# Nanobody substitutions against a Tepidibacter helix-turn-helix protein

The target, a helix-turn-helix protein from Tepidibacter: MKDIISNRLKFIRLSLKMSQKNFSNFLNISLRTYQSIEQGRKHPGLITIIKIANKLGVSLDWLLGRDLKYIYGTDADIIELIKFKTSNKYQNK

The starting nanobody (both chains numbered sequentially): QVQLQESGGGLVQAGGSLRLSCAASRSIFSSRFMNWYRQPPGMQRELVATISSSDSTNYADSVKGRFTISRDRARNTVYLQMNSLKPEDTGVYYCNAVFLNLPRMRMRDYWGQGTQVTVSS

The predicted pose of the binder on its target:
Amino acid sequence: MKDIISNRLKFIRLSLKMSQKNFSNFLNISLRTYQSIEQGRKHPGLITIIKIANKLGVSLDWLLGRDLKYIYGTDADIIELIKFKTSNKYQNK
Amino acid sequence: QVQLQESGGGLVQAGGSLRLSCAASRSIFSSRFMNWYRQPPGMQRELVATISSSDSTNYADSVKGRFTISRDRARNTVYLQMNSLKPEDTGVYYCNAVFLNLPRMRMRDYWGQGTQVTVSS
Repeated sequence: MKDIISNRLKFIRLSLKMSQKNFSNFLNISLRTYQSIEQGRKHPGLITIIKIANKLGVSLDWLLGRDLKYIYGTDADIIELIKFKTSNKYQNK
Repeated sequence: QVQLQESGGGLVQAGGSLRLSCAASRSIFSSRFMNWYRQPPGMQRELVATISSSDSTNYADSVKGRFTISRDRARNTVYLQMNSLKPEDTGVYYCNAVFLNLPRMRMRDYWGQGTQVTVSS
């Protein structure tokens, strides 16, 4: 099975022309751990993958390869939040 | 299309400071990464500093603690503050903007023409 996280991290690393050592330093994880993740031998834990996504400025859904059909509920929640904030502007002054 | 223009290079004595600027023709907040590279005389271009769209930074070991990358989103400009300069820092410094199309796994980048930094002993 091809590891989506490994492929996507490698894509970003190569786009930056970074060695694995430089990229592990950028992500603030050990070289050994990063190499295991990029080779597909180890998955990052929950806290680690969140830190990686934040450091790189990418969404977790993209990094984890979540199918777009499963994120429609999140879009609905965001739409309702936008509606709530918009209506509150007319209440305040 | 993005155009990048570096400035701020020049001749400086060892121990001195310079601040490089990289002005972009349009907003750089859509670039995933902004980089500074340098090419020492007779050597290959090497990565010096990186700043991500989330303002995370990274530096080559040879410049850590002396150089600082930053950006001004309102001015579409990226800076490299270079302190405690050494003759080994001599080279042409290039600004580089990296754009990623994440769904398609495609990269496009843009480069400035470079600015010369010369550090005399």

All structures and binding effects here were computed rather than measured, so however plausible, they remain predictions.

## 1. S53Y + N58M

With S53Y + N58M, the modelled interaction got weaker than that of the starting design, which remained the baseline. In CDR2, S53 had grazed target L56 and G57, whereas tyrosine found no lasting contact. M58 kept the asparagine's contact with target F26 and added M18, but the pair gained nothing overall.

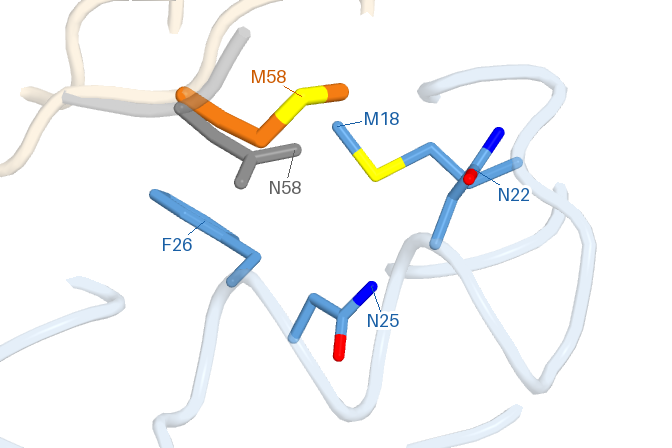
N58M beside target M18, N22, N25 and F26, with the old side chain gray, the new one orange and target residues blue. The close-ups each come from a single predicted structure, whose polar contacts are dashed; some don't hold up in repeat predictions, and the text doesn't count them.

## 2. S56W + M105E

S56W + M105E was expected to be a much weaker binder. W56 in CDR2 reached target F26 but gave up the serine's hydrogen bond to the target K55 backbone. In CDR3, M105 had lain against target R8, F11 and W62; glutamate formed a salt bridge with R8 but lost W62. A charge may be poorly suited to this partly aromatic patch.

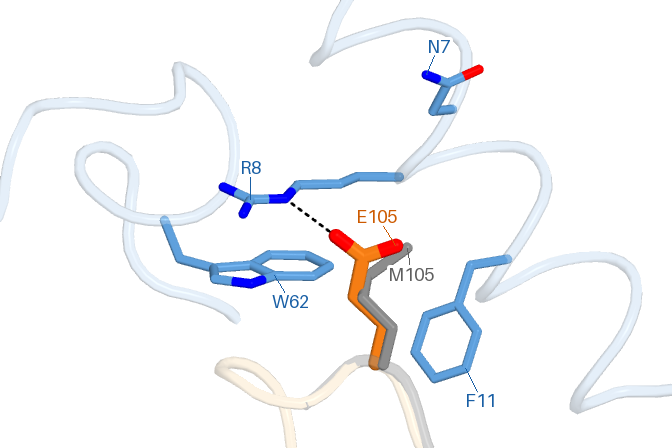
M105E with target N7, R8, F11 and W62.

## 3. R32Q + V98I

R32Q + V98I was superior by the score and became the baseline. R32 in CDR1 had hydrogen-bonded to the backbone of target G57; glutamine bonded to both L56 and G57. In CDR3, V98 had only brushed target S15, while the larger isoleucine settled against L16. Either the polar or the hydrophobic gain could have helped.

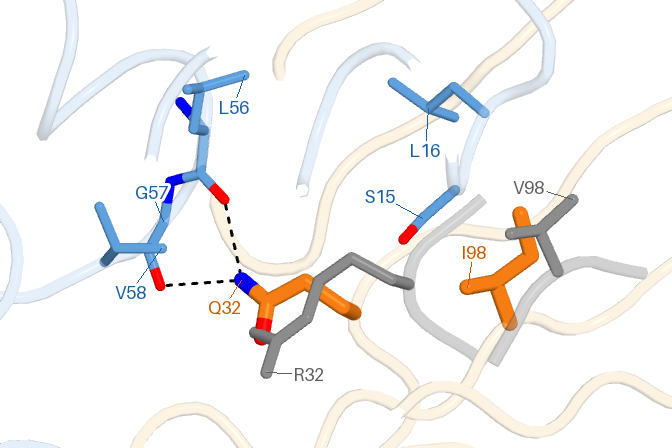
R32Q and V98I near target S15, L16, L56, G57 and V58.

## 4. S54I + I98V

The modelled interaction weakened with S54I + I98V. Binder S54, in CDR2, had hydrogen-bonded to the backbone of target N54 and K55; isoleucine, lacking a hydroxyl, simply rested against G57. Returning to V98 loosened the contact with target L16. Binder Q32 also lost its backbone bonds, and a new bond from framework Y37 to the target L16 backbone evidently did not compensate.

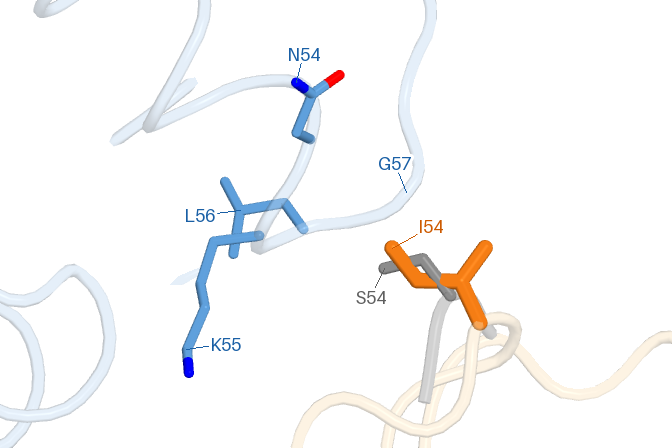
S54I alongside target N54, K55, L56 and G57.

## 5. S52G + L102F

S52G + L102F proved far inferior by the score. Glycine removed the hydrogen bond from CDR2's S52 to the target K55 backbone. In CDR3, F102 retained the leucine's contacts with target V58 and W62, including the backbone hydrogen bond to W62. The missing serine bond was the visible loss, although the ring may also have fitted less well.

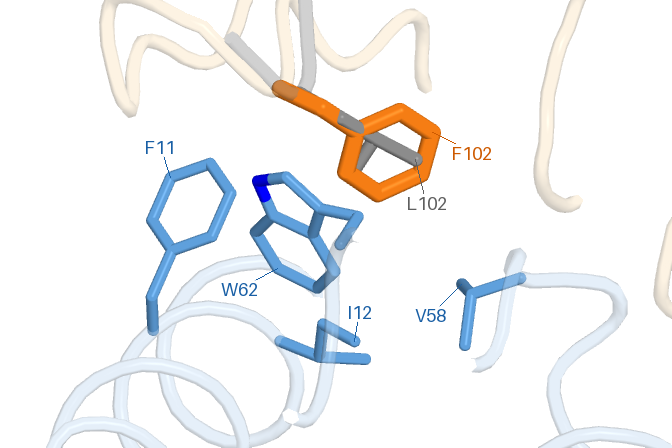
L102F among target F11, I12, V58 and W62.

## 6. F33Y + S52I

A weaker binder was expected from F33Y + S52I. F33 in CDR1 had nestled among target I12, L16, F26 and L56. Tyrosine kept the first two and hydrogen-bonded to the L56 backbone, but no longer packed with F26 or L56. I52 only skimmed the target, and binder S54 and S56 lost their backbone bonds too, suggesting that the CDR2 serines work together.

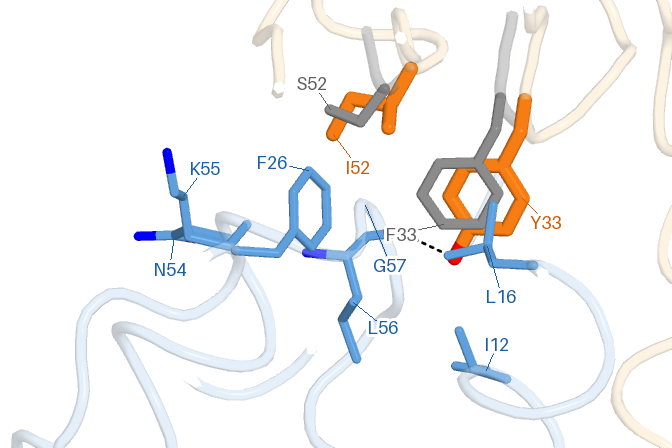
F33Y and S52I with target I12, L16, F26 and N54 through G57.

## 7. T57Q + L102V

T57Q + L102V made the modelled interaction much weaker. Binder position 57, in CDR2, stayed marginal to target F26. The shorter V102 still met target W62 but lost V58 and the backbone hydrogen bond, which seemed the likelier cause. New contacts from binder S53 to target G57 and from binder N58 to target M18 did not rescue it.

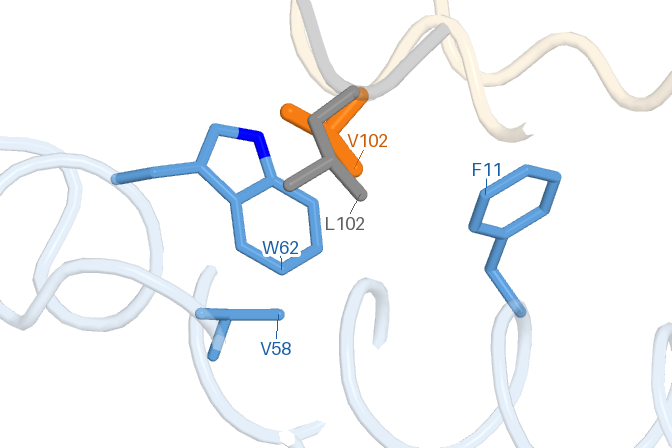
L102V facing target F11, V58 and W62.

## 8. P103D + D109G

By the score, P103D + D109G was inferior to the baseline. Both positions lie in CDR3. Position 103 hardly met target W62 with either side chain, while G109 abolished the aspartate's salt bridge to target K17. That loss may explain the result, though removing proline and adding glycine could also have loosened the loop.

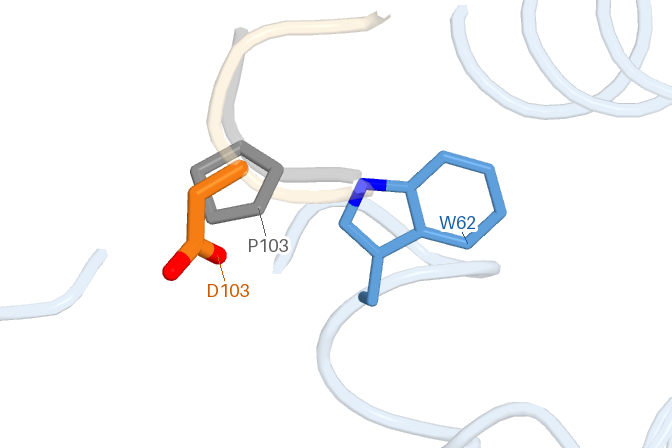
P103D next to target W62.

## 9. N58E + L102I

N58E + L102I was expected to be a far weaker binder. No reliable binding arrangement emerged, so the new contacts could not be read. N58 had touched target F26, and L102 had engaged target V58 and W62. A charge beside the aromatic ring, or branching closer to the backbone at 102, might have been responsible.

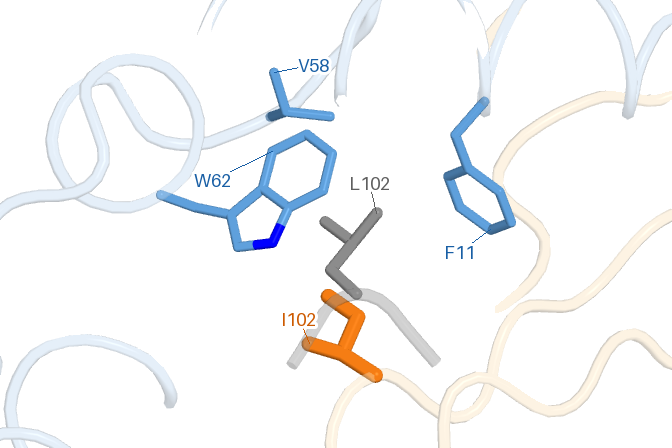
L102I near target F11, V58 and W62, with the variant laid onto the earlier design's pose.

## 10. S56L + N58T

The modelled interaction was much weaker for S56L + N58T. Like tryptophan earlier, leucine at binder position 56 touched target F26 and K55 but forfeited the backbone hydrogen bond. T58 merely preserved the F26 contact. In CDR1, Q32 lost both backbone bonds and F33 lost target L56, hinting that the disturbance spread between loops.

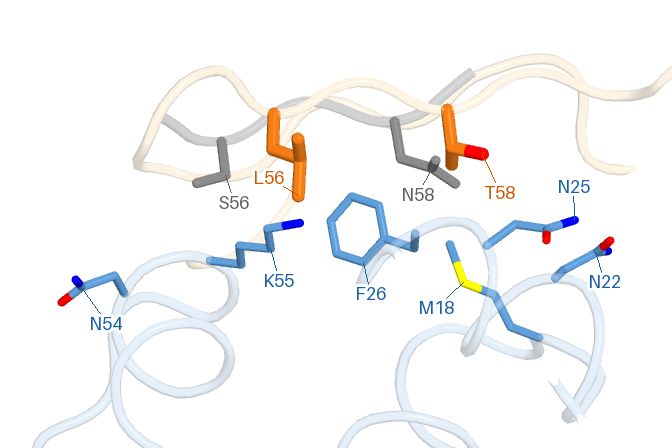
S56L and N58T with target M18, N22, N25, F26, N54 and K55.

## 11. N58Y + R106E

N58Y + R106E was expected to be a stronger binder and was carried forward as the baseline. Where asparagine had met only target F26, Y58 spread across M18, N22, N25 and F26 and hydrogen-bonded to N22. A broad ring with a polar group plausibly suited this mixed surface. CDR3 position 106 remained peripheral to target F11, although its charge reversal may have contributed, since the target is rich in lysine and arginine.

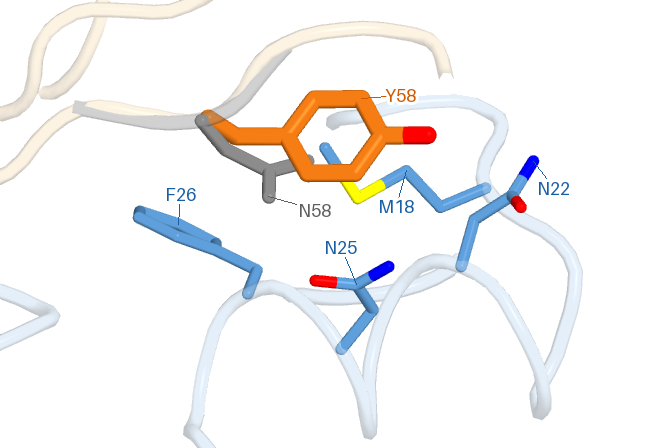
N58Y beside target M18, N22, N25 and F26.

## 12. F29D + S53N

F29D + S53N left the modelled interaction essentially unchanged, and the baseline was kept. Position 29 in CDR1 had no persistent target contact before or after. N53 turned the serine's glancing approach into packing and a backbone hydrogen bond with target G57. The contacts did not explain why this brought no net gain.

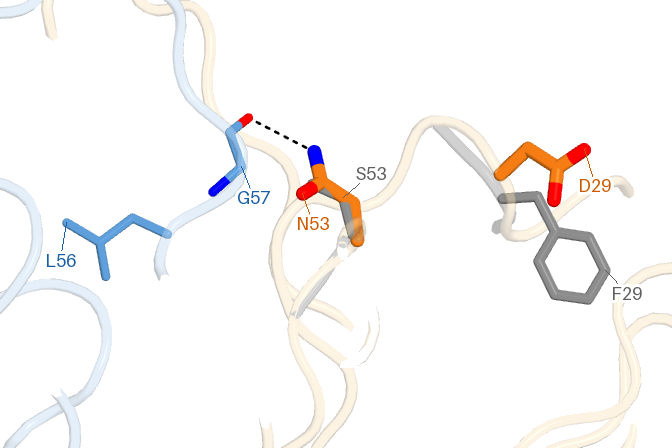
S53N and F29D, shown with target L56 and G57.

## 13. F33L + N35A

The variant F33L + N35A was markedly inferior by the score. L33 retained only target L16, losing I12, F26 and L56, and its neighbour Q32 lost its backbone bonds. A35, also in CDR1, gave up just a faint contact with target L16. Leucine was probably too small to span the hydrophobic patch that phenylalanine had covered.

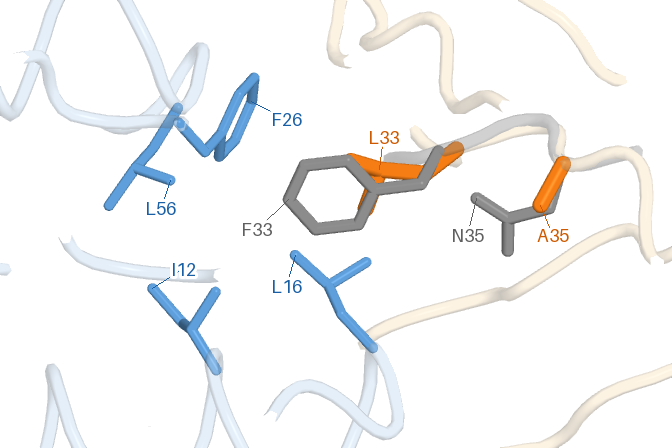
F33L and N35A with target I12, L16, F26 and L56.

## 14. F33W + I98S

For F33W + I98S, a much weaker binder was expected. The complex could not be modelled with confidence, leaving no contacts to interpret. Tryptophan may have crowded the site occupied by F33, while serine removed the hydrophobic bulk that I98 had set against target L16.

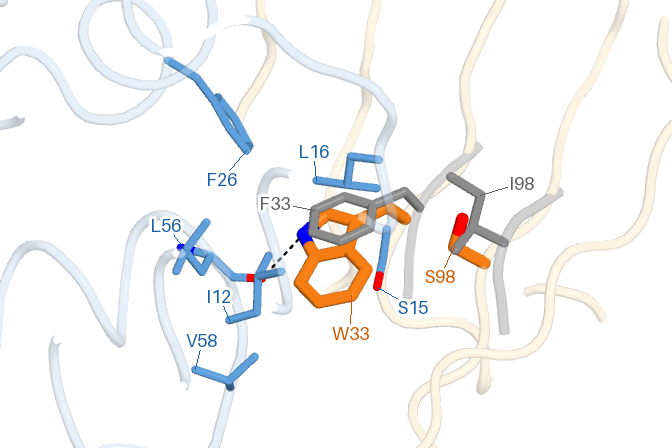
F33W and I98S near target I12, S15, L16, F26, L56 and V58.

## 15. S52D + S54L

S52D + S54L weakened the modelled interaction sharply. Both serines' backbone hydrogen bonds disappeared: D52 only grazed target K55, and L54 held no contact. Aspartate cannot normally donate to a backbone carbonyl, which may have mattered here. Binder Q32 lost its bonds and F33 lost target I12, despite gains from binder Y37 and W111 at target L16 and K17, respectively.

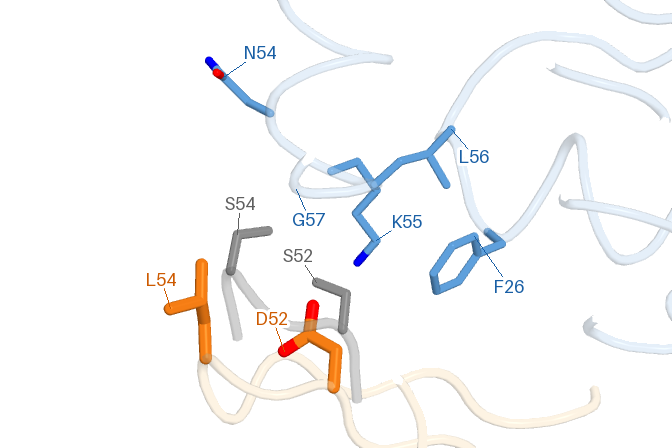
S54L and S52D with target F26 and N54 through G57.

## 16. Y58W + D109E

With Y58W + D109E, the modelled interaction got stronger, and both substitutions were kept. W58 covered the same target residues as tyrosine, now hydrogen-bonding to the backbone of N22. In the baseline, D109 had been almost out of reach of target K17; the longer glutamate restored the salt bridge. Binder T50 also regained contact with target F26. The two substitutions' contributions could not be separated.

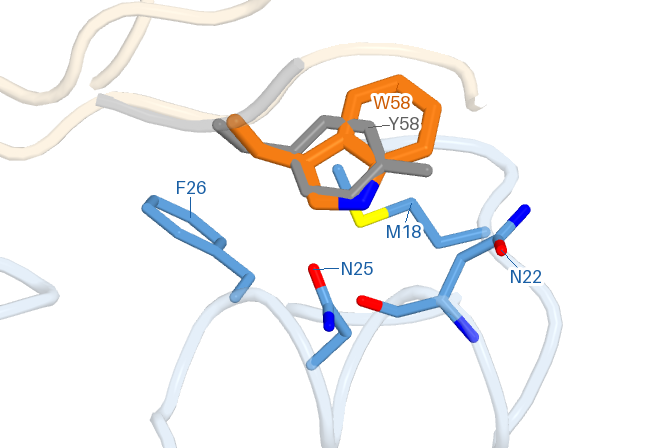
Y58W against target M18, N22, N25 and F26.

## What this target wants from a binder

The best design carried R32Q + N58W + V98I + R106E + D109E. It had a confidently modelled interface and was expected to be a much stronger binder than the start.

Its sequence: QVQLQESGGGLVQAGGSLRLSCAASRSIFSSQFMNWYRQPPGMQRELVATISSSDSTWYADSVKGRFTISRDRARNTVYLQMNSLKPEDTGVYYCNAIFLNLPRMEMREYWGQGTQVTVSS

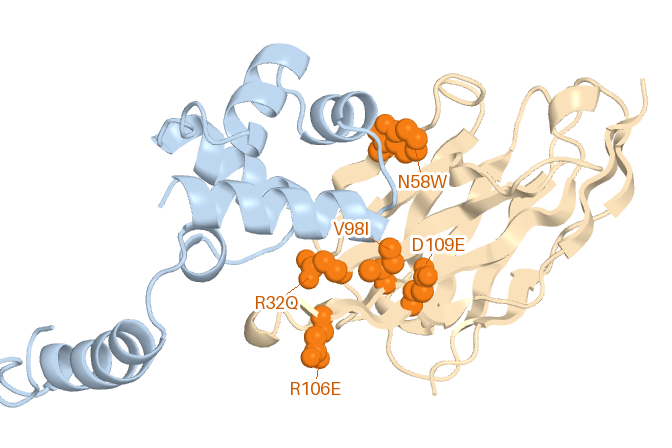
The final complex, with the target pale blue, the binder pale orange and side chains that differ from the start as orange spheres.

Since substitutions always came in pairs, single-position preferences are inferences. The predictions favored a hydrophobic core: binder F33 among target I12, L16, F26 and L56, with binder I98 against L16. They also favored keeping CDR3's L100, L102 and M105 over the patch formed by target F11, V58 and W62.

Along the target backbone from N54 to G57, they favored neutral hydrogen-bonding side chains: glutamine at binder position 32 and small serines at 52, 54 and 56. Position 58 did best with a large aromatic able to donate a hydrogen bond, lying across target M18, N22, N25 and F26. Position 109 did best with an acid long enough to reach target K17.

The predictions argued against replacing those serines, particularly with bulky hydrophobic residues, and against putting a charge at binder position 105. Even conservative replacements of F33 or L102 appeared only in variants that were inferior by the score.